# Side-chain preferences of a minibinder against NADH-quinone oxidoreductase subunit E

An arginine projects from a helix of bacterial NADH-quinone oxidoreductase subunit E, offering a binder both a positively charged tip and a long aliphatic stem. It marks the target site for the 87-residue helical minibinder examined here. All structures are modelled, and every effect on binding is a prediction drawn from them, not a measurement.

Target sequence: MKHLIPEFERMKTRLPPGHDATLLVPCLRRIQEDRGFIDNSDIDGLVEYLGIPRIQIEEVLSFYGMLRRKPIGRWHLQVCRNVSCSMRGAERLIDELIGKLGVQPGETTADGRFTLSTVECLGSCGTAPVVMVNEAYHENLSAADLDALLERLD

Starting binder sequence: NHFMRIAERLGGEIKAEFSELLKNGDIDRPLMEALNEMVDEILTSDEAVELASLLRDPVLSLGASREANRRIARKIMRMRQIFIENN

A model of the two together, with the target as the first chain:
């Protein structure tokens, strides 16, 4: 993550002095965008750079499903499982994806294209069921909509 | 335009969340003011994606509750999506 330090320094200028720890999650997301996941050397580098305890970084990594310690596929499909989504179709959507992709939640397809995950909330509760493809929301999905979506993704 | 008005409303709601964090002692005023400035820039700057990434998950860095952080992150991601789709 050393090559990212200039970018982190620019982010730091947006914050008042003494608030370096505010950058933890932004830095983790940027590292993940660059490497695809967060490894131990990245954690060690952030302990030094931000001056925060390793346990704090590990707590954030364990609480955020979007932050990962392992490589993922080119397309990360995140399905919302909150109460509203689960009641009316998210579970069927998850089952459809398991069947079509041949993987369970948390797994990556053998060709390396797709990783399936479930999350508690995608911030789109009124438009369930919702799938996020990388960082793009796809809302009110039917099974046919899902097939069309998967076909568009190479 | 209609989508920009939605995004401006979300920006106001995010600032209200930051004000609650200040009242609860989770952040100080200089940090809240910096965060508010960055929210204002999301709708007017080509740097909107970078700013949204900086603000998307202020959670444990700010000491806020998981619920407050989810509300804030959700609104920021919706603002980011609106900016991308209209620029």

At the start, this arginine, target R14, pairs with binder E41 and lies against binder M38 and L54. Binder D28, P30 and L31 meet the target loop bearing P16 and H19, while binder D57 forms a salt bridge with target R29. Each candidate mutates the incumbent, the best binder so far, and is compared with it.

## 1. L62S

The L62S variant is predicted to lose much of its affinity for the target. Binder L62, in a loop, only grazes target T22, yet with serine the binder has no reliable placement. So slight a contact does not explain the loss; the leucine may instead support the binder's own fold.

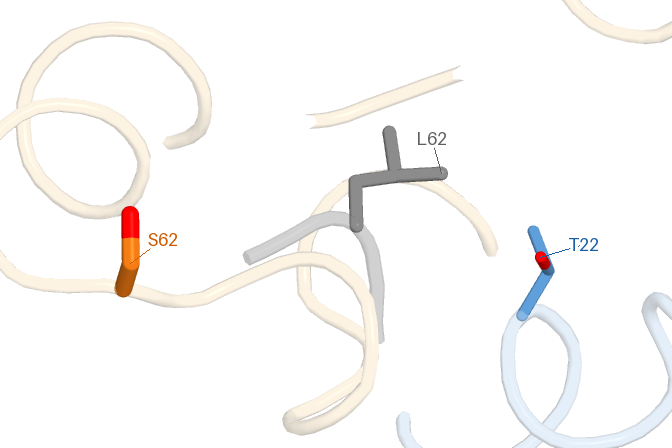
L62S is laid onto the incumbent's pose, with the old side chain gray, the new one orange and target T22 blue. In every panel, a dashed line is a polar contact in that particular model; only those that persist from model to model count as bonds in the text.

## 2. S53I+S61L+N69K

Introducing S53I+S61L+N69K sharply decreases predicted affinity. Binder S53 and S61, on helix 3, lightly touch target P26 and V25 respectively, and binder N69, on helix 4, brushes target Y64. The candidate has no convincing bound arrangement. Its larger side chains may crowd the interface, but their effects cannot be separated.

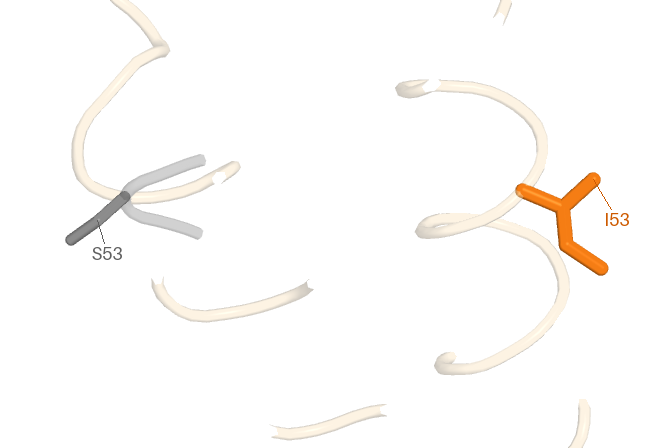
S53I is shown on the incumbent's pose, with no target residue near enough to draw.

## 3. M38I+L51K+R56K

For M38I+L51K+R56K, the modelled interface binds far worse. Binder M38 rests against target R14, which binder L51 just reaches, while binder R56 lies against target R29 and pairs with target E135. The new contacts are uncertain. A lysine at position 51 could repel the target's R14, although either accompanying mutation could also be responsible.

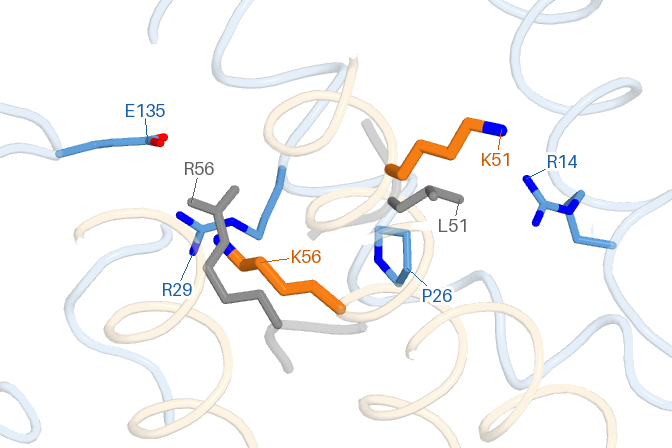
R56K and L51K are overlaid on the incumbent's pose near target R14, P26, R29 and E135.

## 4. R80G

With R80G, predicted binding deteriorates greatly relative to the incumbent. Binder R80, in helix 4, has no persistent contact with the target, so lost contacts do not explain why the variant cannot be placed reliably. Glycine favors flexible backbones and may destabilize the helix.

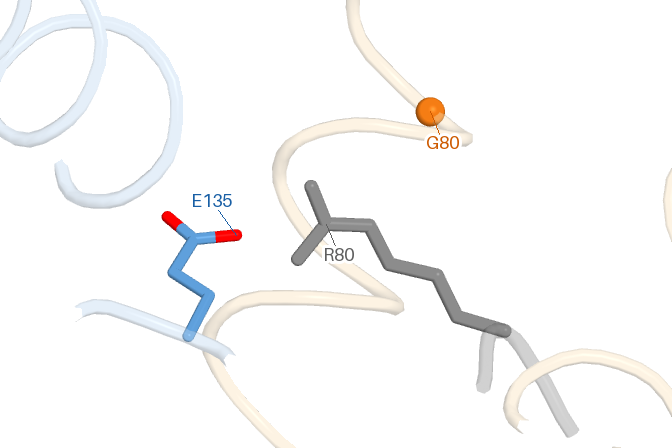
R80G is laid onto the incumbent's pose with target E135.

## 5. V59N

The V59N variant is expected to lose substantial affinity. Binder V59, in helix 3, likewise makes no lasting target contact, and no dependable complex emerges with asparagine. A polar side chain with low helix propensity might disturb the helix that presents binder D57 to the target.

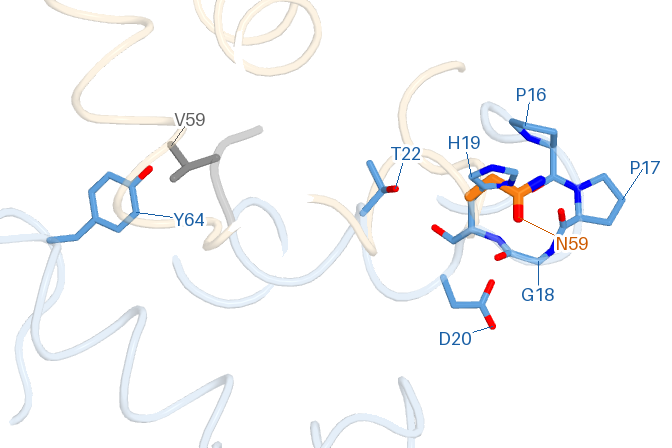
V59N appears on the incumbent's pose with target residues including P16, H19, T22 and Y64.

## 6. L60F+R66K+R74K

Introducing L60F+R66K+R74K greatly lowers computed affinity. Binder L60 has no stable target partner in the incumbent, whereas binder R66 skims target F63 and binder R74 skims target G123 and S124. The variant's position is unresolved. Both lysines preserve charge, which suggests that shape or hydrogen bonding matters somewhere among these positions.

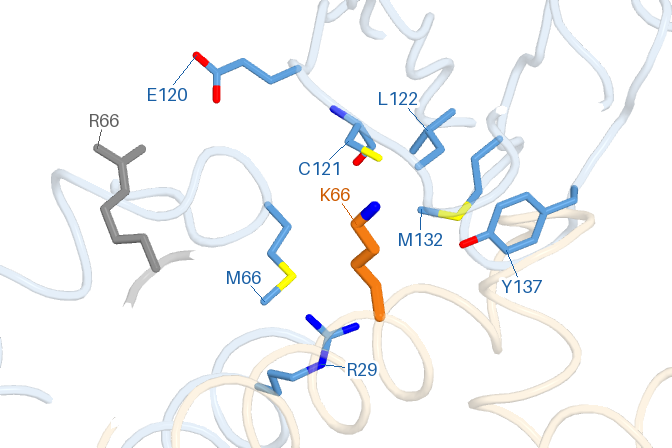
R66K is overlaid on the incumbent's pose with target residues including R29, M66, C121 and Y137.

## 7. N69A+R70L+K75L

For N69A+R70L+K75L, the interface is predicted to bind much worse. Of these helix 4 residues, only binder N69 reaches the target, faintly, at Y64. The mutations replace polar side chains with nonpolar ones and remove two positive charges, but there is no trustworthy complex to show which change matters. The starting design remains the incumbent.

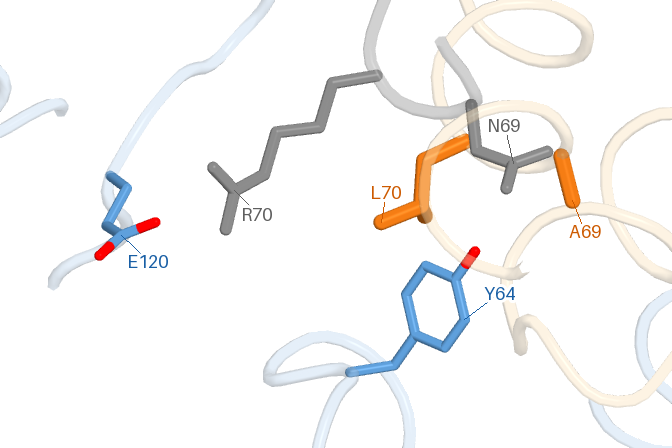
R70L and N69A are laid onto the incumbent's pose with target Y64 and E120.

## 8. F3P+L54E+R70L

With F3P+L54E+R70L, predicted binding improves greatly, and all three mutations are carried forward. Binder L54, in helix 3, lies against target M11, R14 and P26; glutamate trades that packing for a salt bridge to R14. Binder position 70, previously without a steady partner, now sets a leucine against the ring of target Y64. Position 3 stays out of contact.

The binder also shifts on the target. Its P58 settles against target P26, its L60 gains a backbone hydrogen bond to target Y64, and its S61 hydrogen-bonds to the backbone of target V25. The salt bridge from binder E50 to target R10 is lost. Charge pairing and aromatic packing plausibly both help, but no mutation is isolated, and candidate 7 shows that R70L does not guarantee a gain.

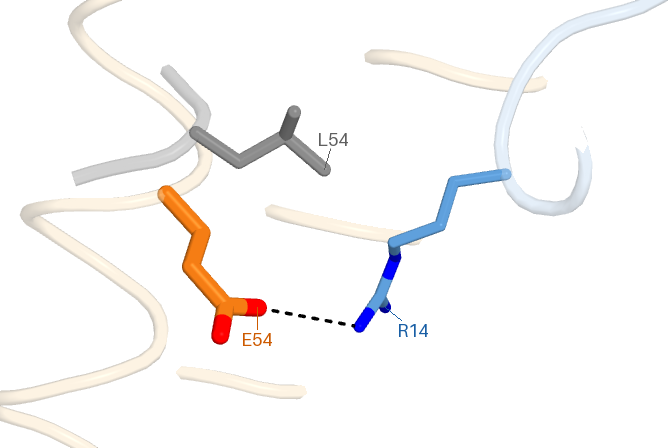
L54E is shown beside target R14, with the old binder laid onto the new pose.

## 9. D28S

The D28S variant is predicted to lose much of the new incumbent's affinity. Binder D28, in a loop, hydrogen-bonds to target H19, and its replacement leaves the binding mode undefined. Serine can also form hydrogen bonds, so the reach or charge of the carboxylate probably matters.

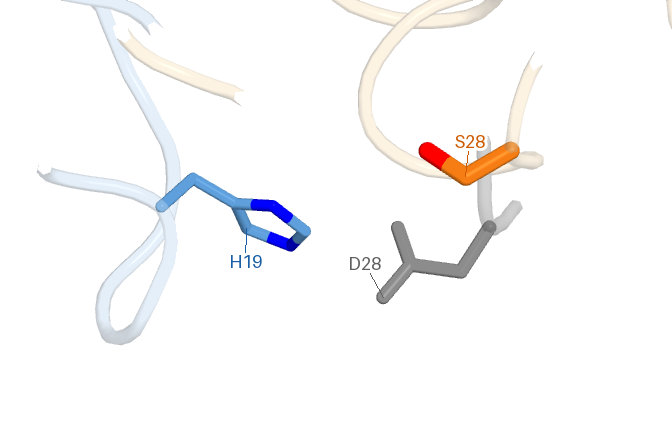
D28S is overlaid on the incumbent's pose beside target H19.

## 10. L31M+L60K+R66Y

Introducing L31M+L60K+R66Y steeply decreases expected affinity. Binder L31 contacts target P16 and H19, binder L60 nestles against target V25 and Y64, and binder R66 leans on target F63. No credible placement remains. A charge in the hydrophobic environment of position 60 is a plausible cause, though it is not tested alone.

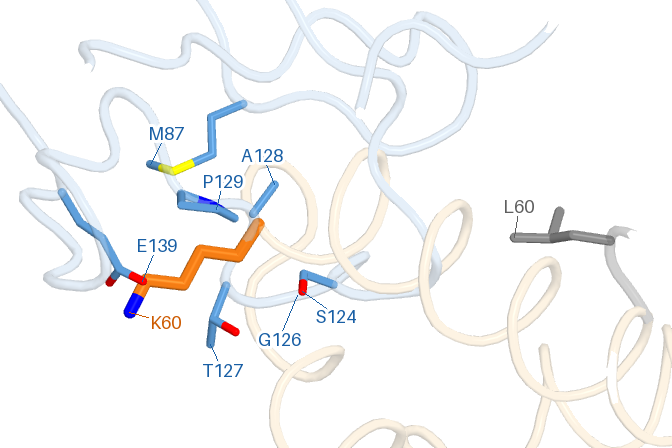
L60K appears on the incumbent's pose with target residues including M87, S124, T127 and E139.

## 11. D28V

For D28V, the computed interface binds far worse. Valine's side chain cannot reproduce the hydrogen bond from binder D28 to target H19, and the complex again becomes uncertain. Together with the serine result, this suggests a need for aspartate's carboxylate, whether to engage the histidine or to shape the binder loop.

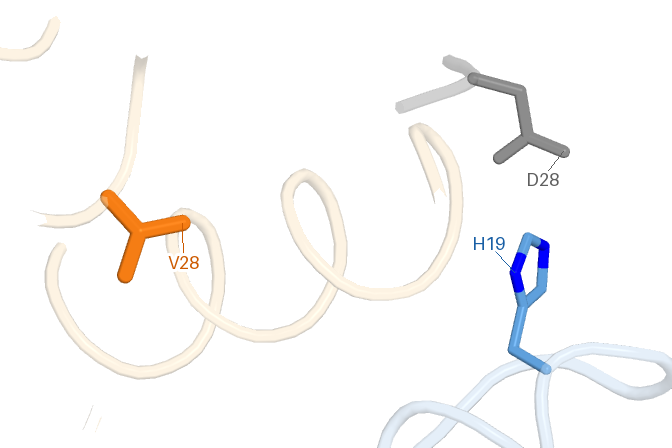
D28V is laid onto the incumbent's pose next to target H19.

## 12. M32A+A34S+D46E

With M32A+A34S+D46E, predicted binding persists essentially unchanged, and the incumbent stays. Binder positions 32 and 46 lack stable target contacts before and after, and serine at 34 grazes target R14 and P16 as alanine does. Binder D28 gains some packing against target H19, without evident benefit. These peripheral positions appear to tolerate the mutations.

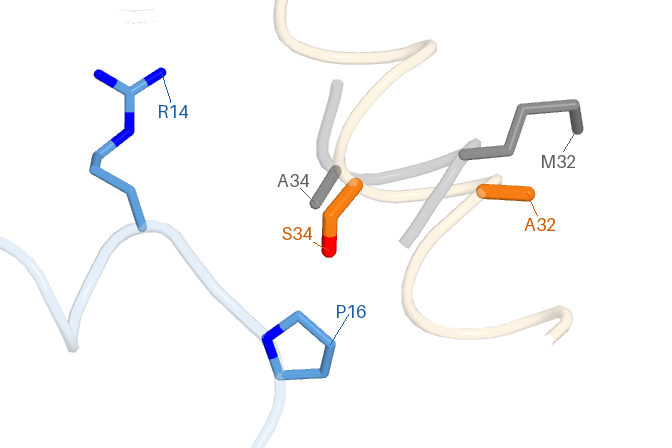
A34S and M32A are shown with target R14 and P16.

## 13. L31V+E41W+N69I

The L31V+E41W+N69I variant is expected to lose a great deal of affinity. Valine shortens binder L31, which touches target P16 and H19. Tryptophan cannot keep the salt bridge from binder E41 to target R14, and isoleucine alters a marginal contact with target Y64. The first two seem the likelier causes, but the variant has no dependable pose to inspect.

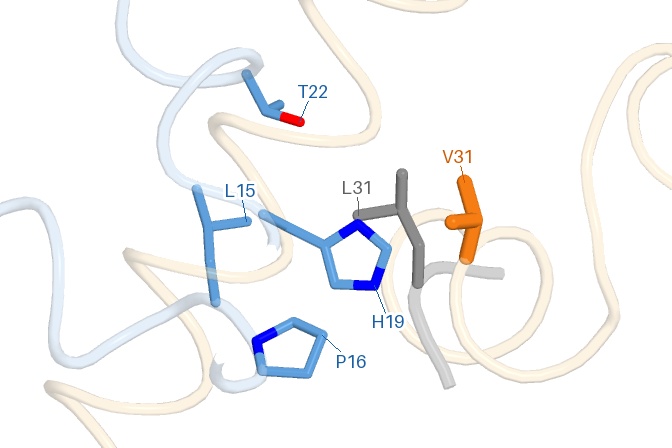
L31V is overlaid on the incumbent's pose with target L15, P16, H19 and T22.

## 14. L60F+S61R+E85N

Introducing L60F+S61R+E85N strongly reduces modelled affinity. Binder L60 fits against target V25 and Y64, binder S61 hydrogen-bonds to the backbone of target T22 and V25, and binder E85 has no consistent partner. The candidate cannot be positioned with confidence, perhaps because phenylalanine and arginine are too bulky where helix 3 approaches the target so closely.

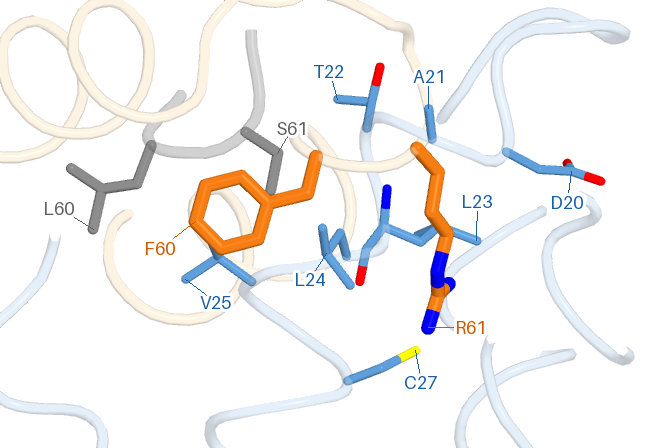
L60F and S61R are laid onto the incumbent's pose with target residues including A21, T22, L24 and V25.

## 15. P58I

For P58I, the interface is predicted to bind better, and the candidate becomes the incumbent. Binder P58 rests on target P26, whereas isoleucine makes only glancing contact with target L15, T22 and P26. These contacts do not readily explain the gain. Isoleucine restores a backbone amide hydrogen and may let helix 3 adopt a more favorable geometry.

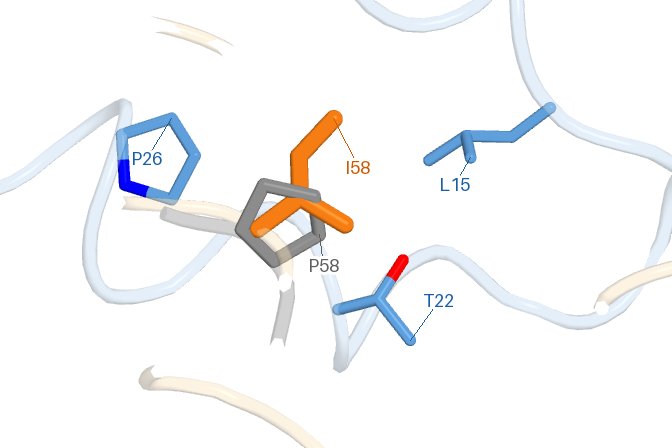
P58I is shown with target L15, T22 and P26.

## The preferred design and its interface

The best design overall carries F3P+L54E+P58I+R70L. Its interface is modelled with confidence, and it is predicted to bind far better than the start.

Final binder sequence: NHPMRIAERLGGEIKAEFSELLKNGDIDRPLMEALNEMVDEILTSDEAVELASELRDIVLSLGASREANLRIARKIMRMRQIFIENN

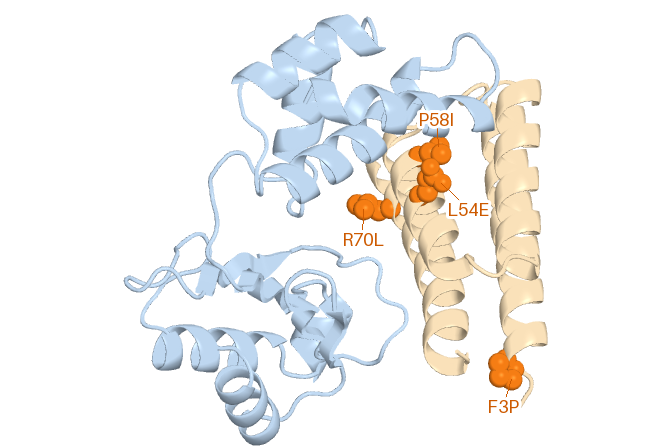
The whole final complex shows the target in pale blue and the binder in pale orange, with side chains that differ from the start as orange spheres.

The predictions favor acidic binder residues facing the target's arginines: E41 and E54 at target R14, with binder M38 packed alongside, and D57 at target R29. At the target's P16 and H19 loop, they favor aspartate at binder position 28 beside nonpolar P30 and L31. Binder L60 supplies hydrophobic packing on target V25 and Y64, next to a small hydroxyl at 61 that reaches the target backbone, and isoleucine is preferred to proline at 58. Binder R66 and L70 cover target F63 and Y64, while binder R74 lies against target C121.

The predictions disfavor serine or valine at binder position 28, as well as V59N, L62S and R80G, even though those three sites have little or no target contact in the starting design. Combined mutations suggest, less firmly, avoiding bulk or positive charge at positions 60 and 61, and avoiding the loss of an acid or the addition of a lysine near target R14.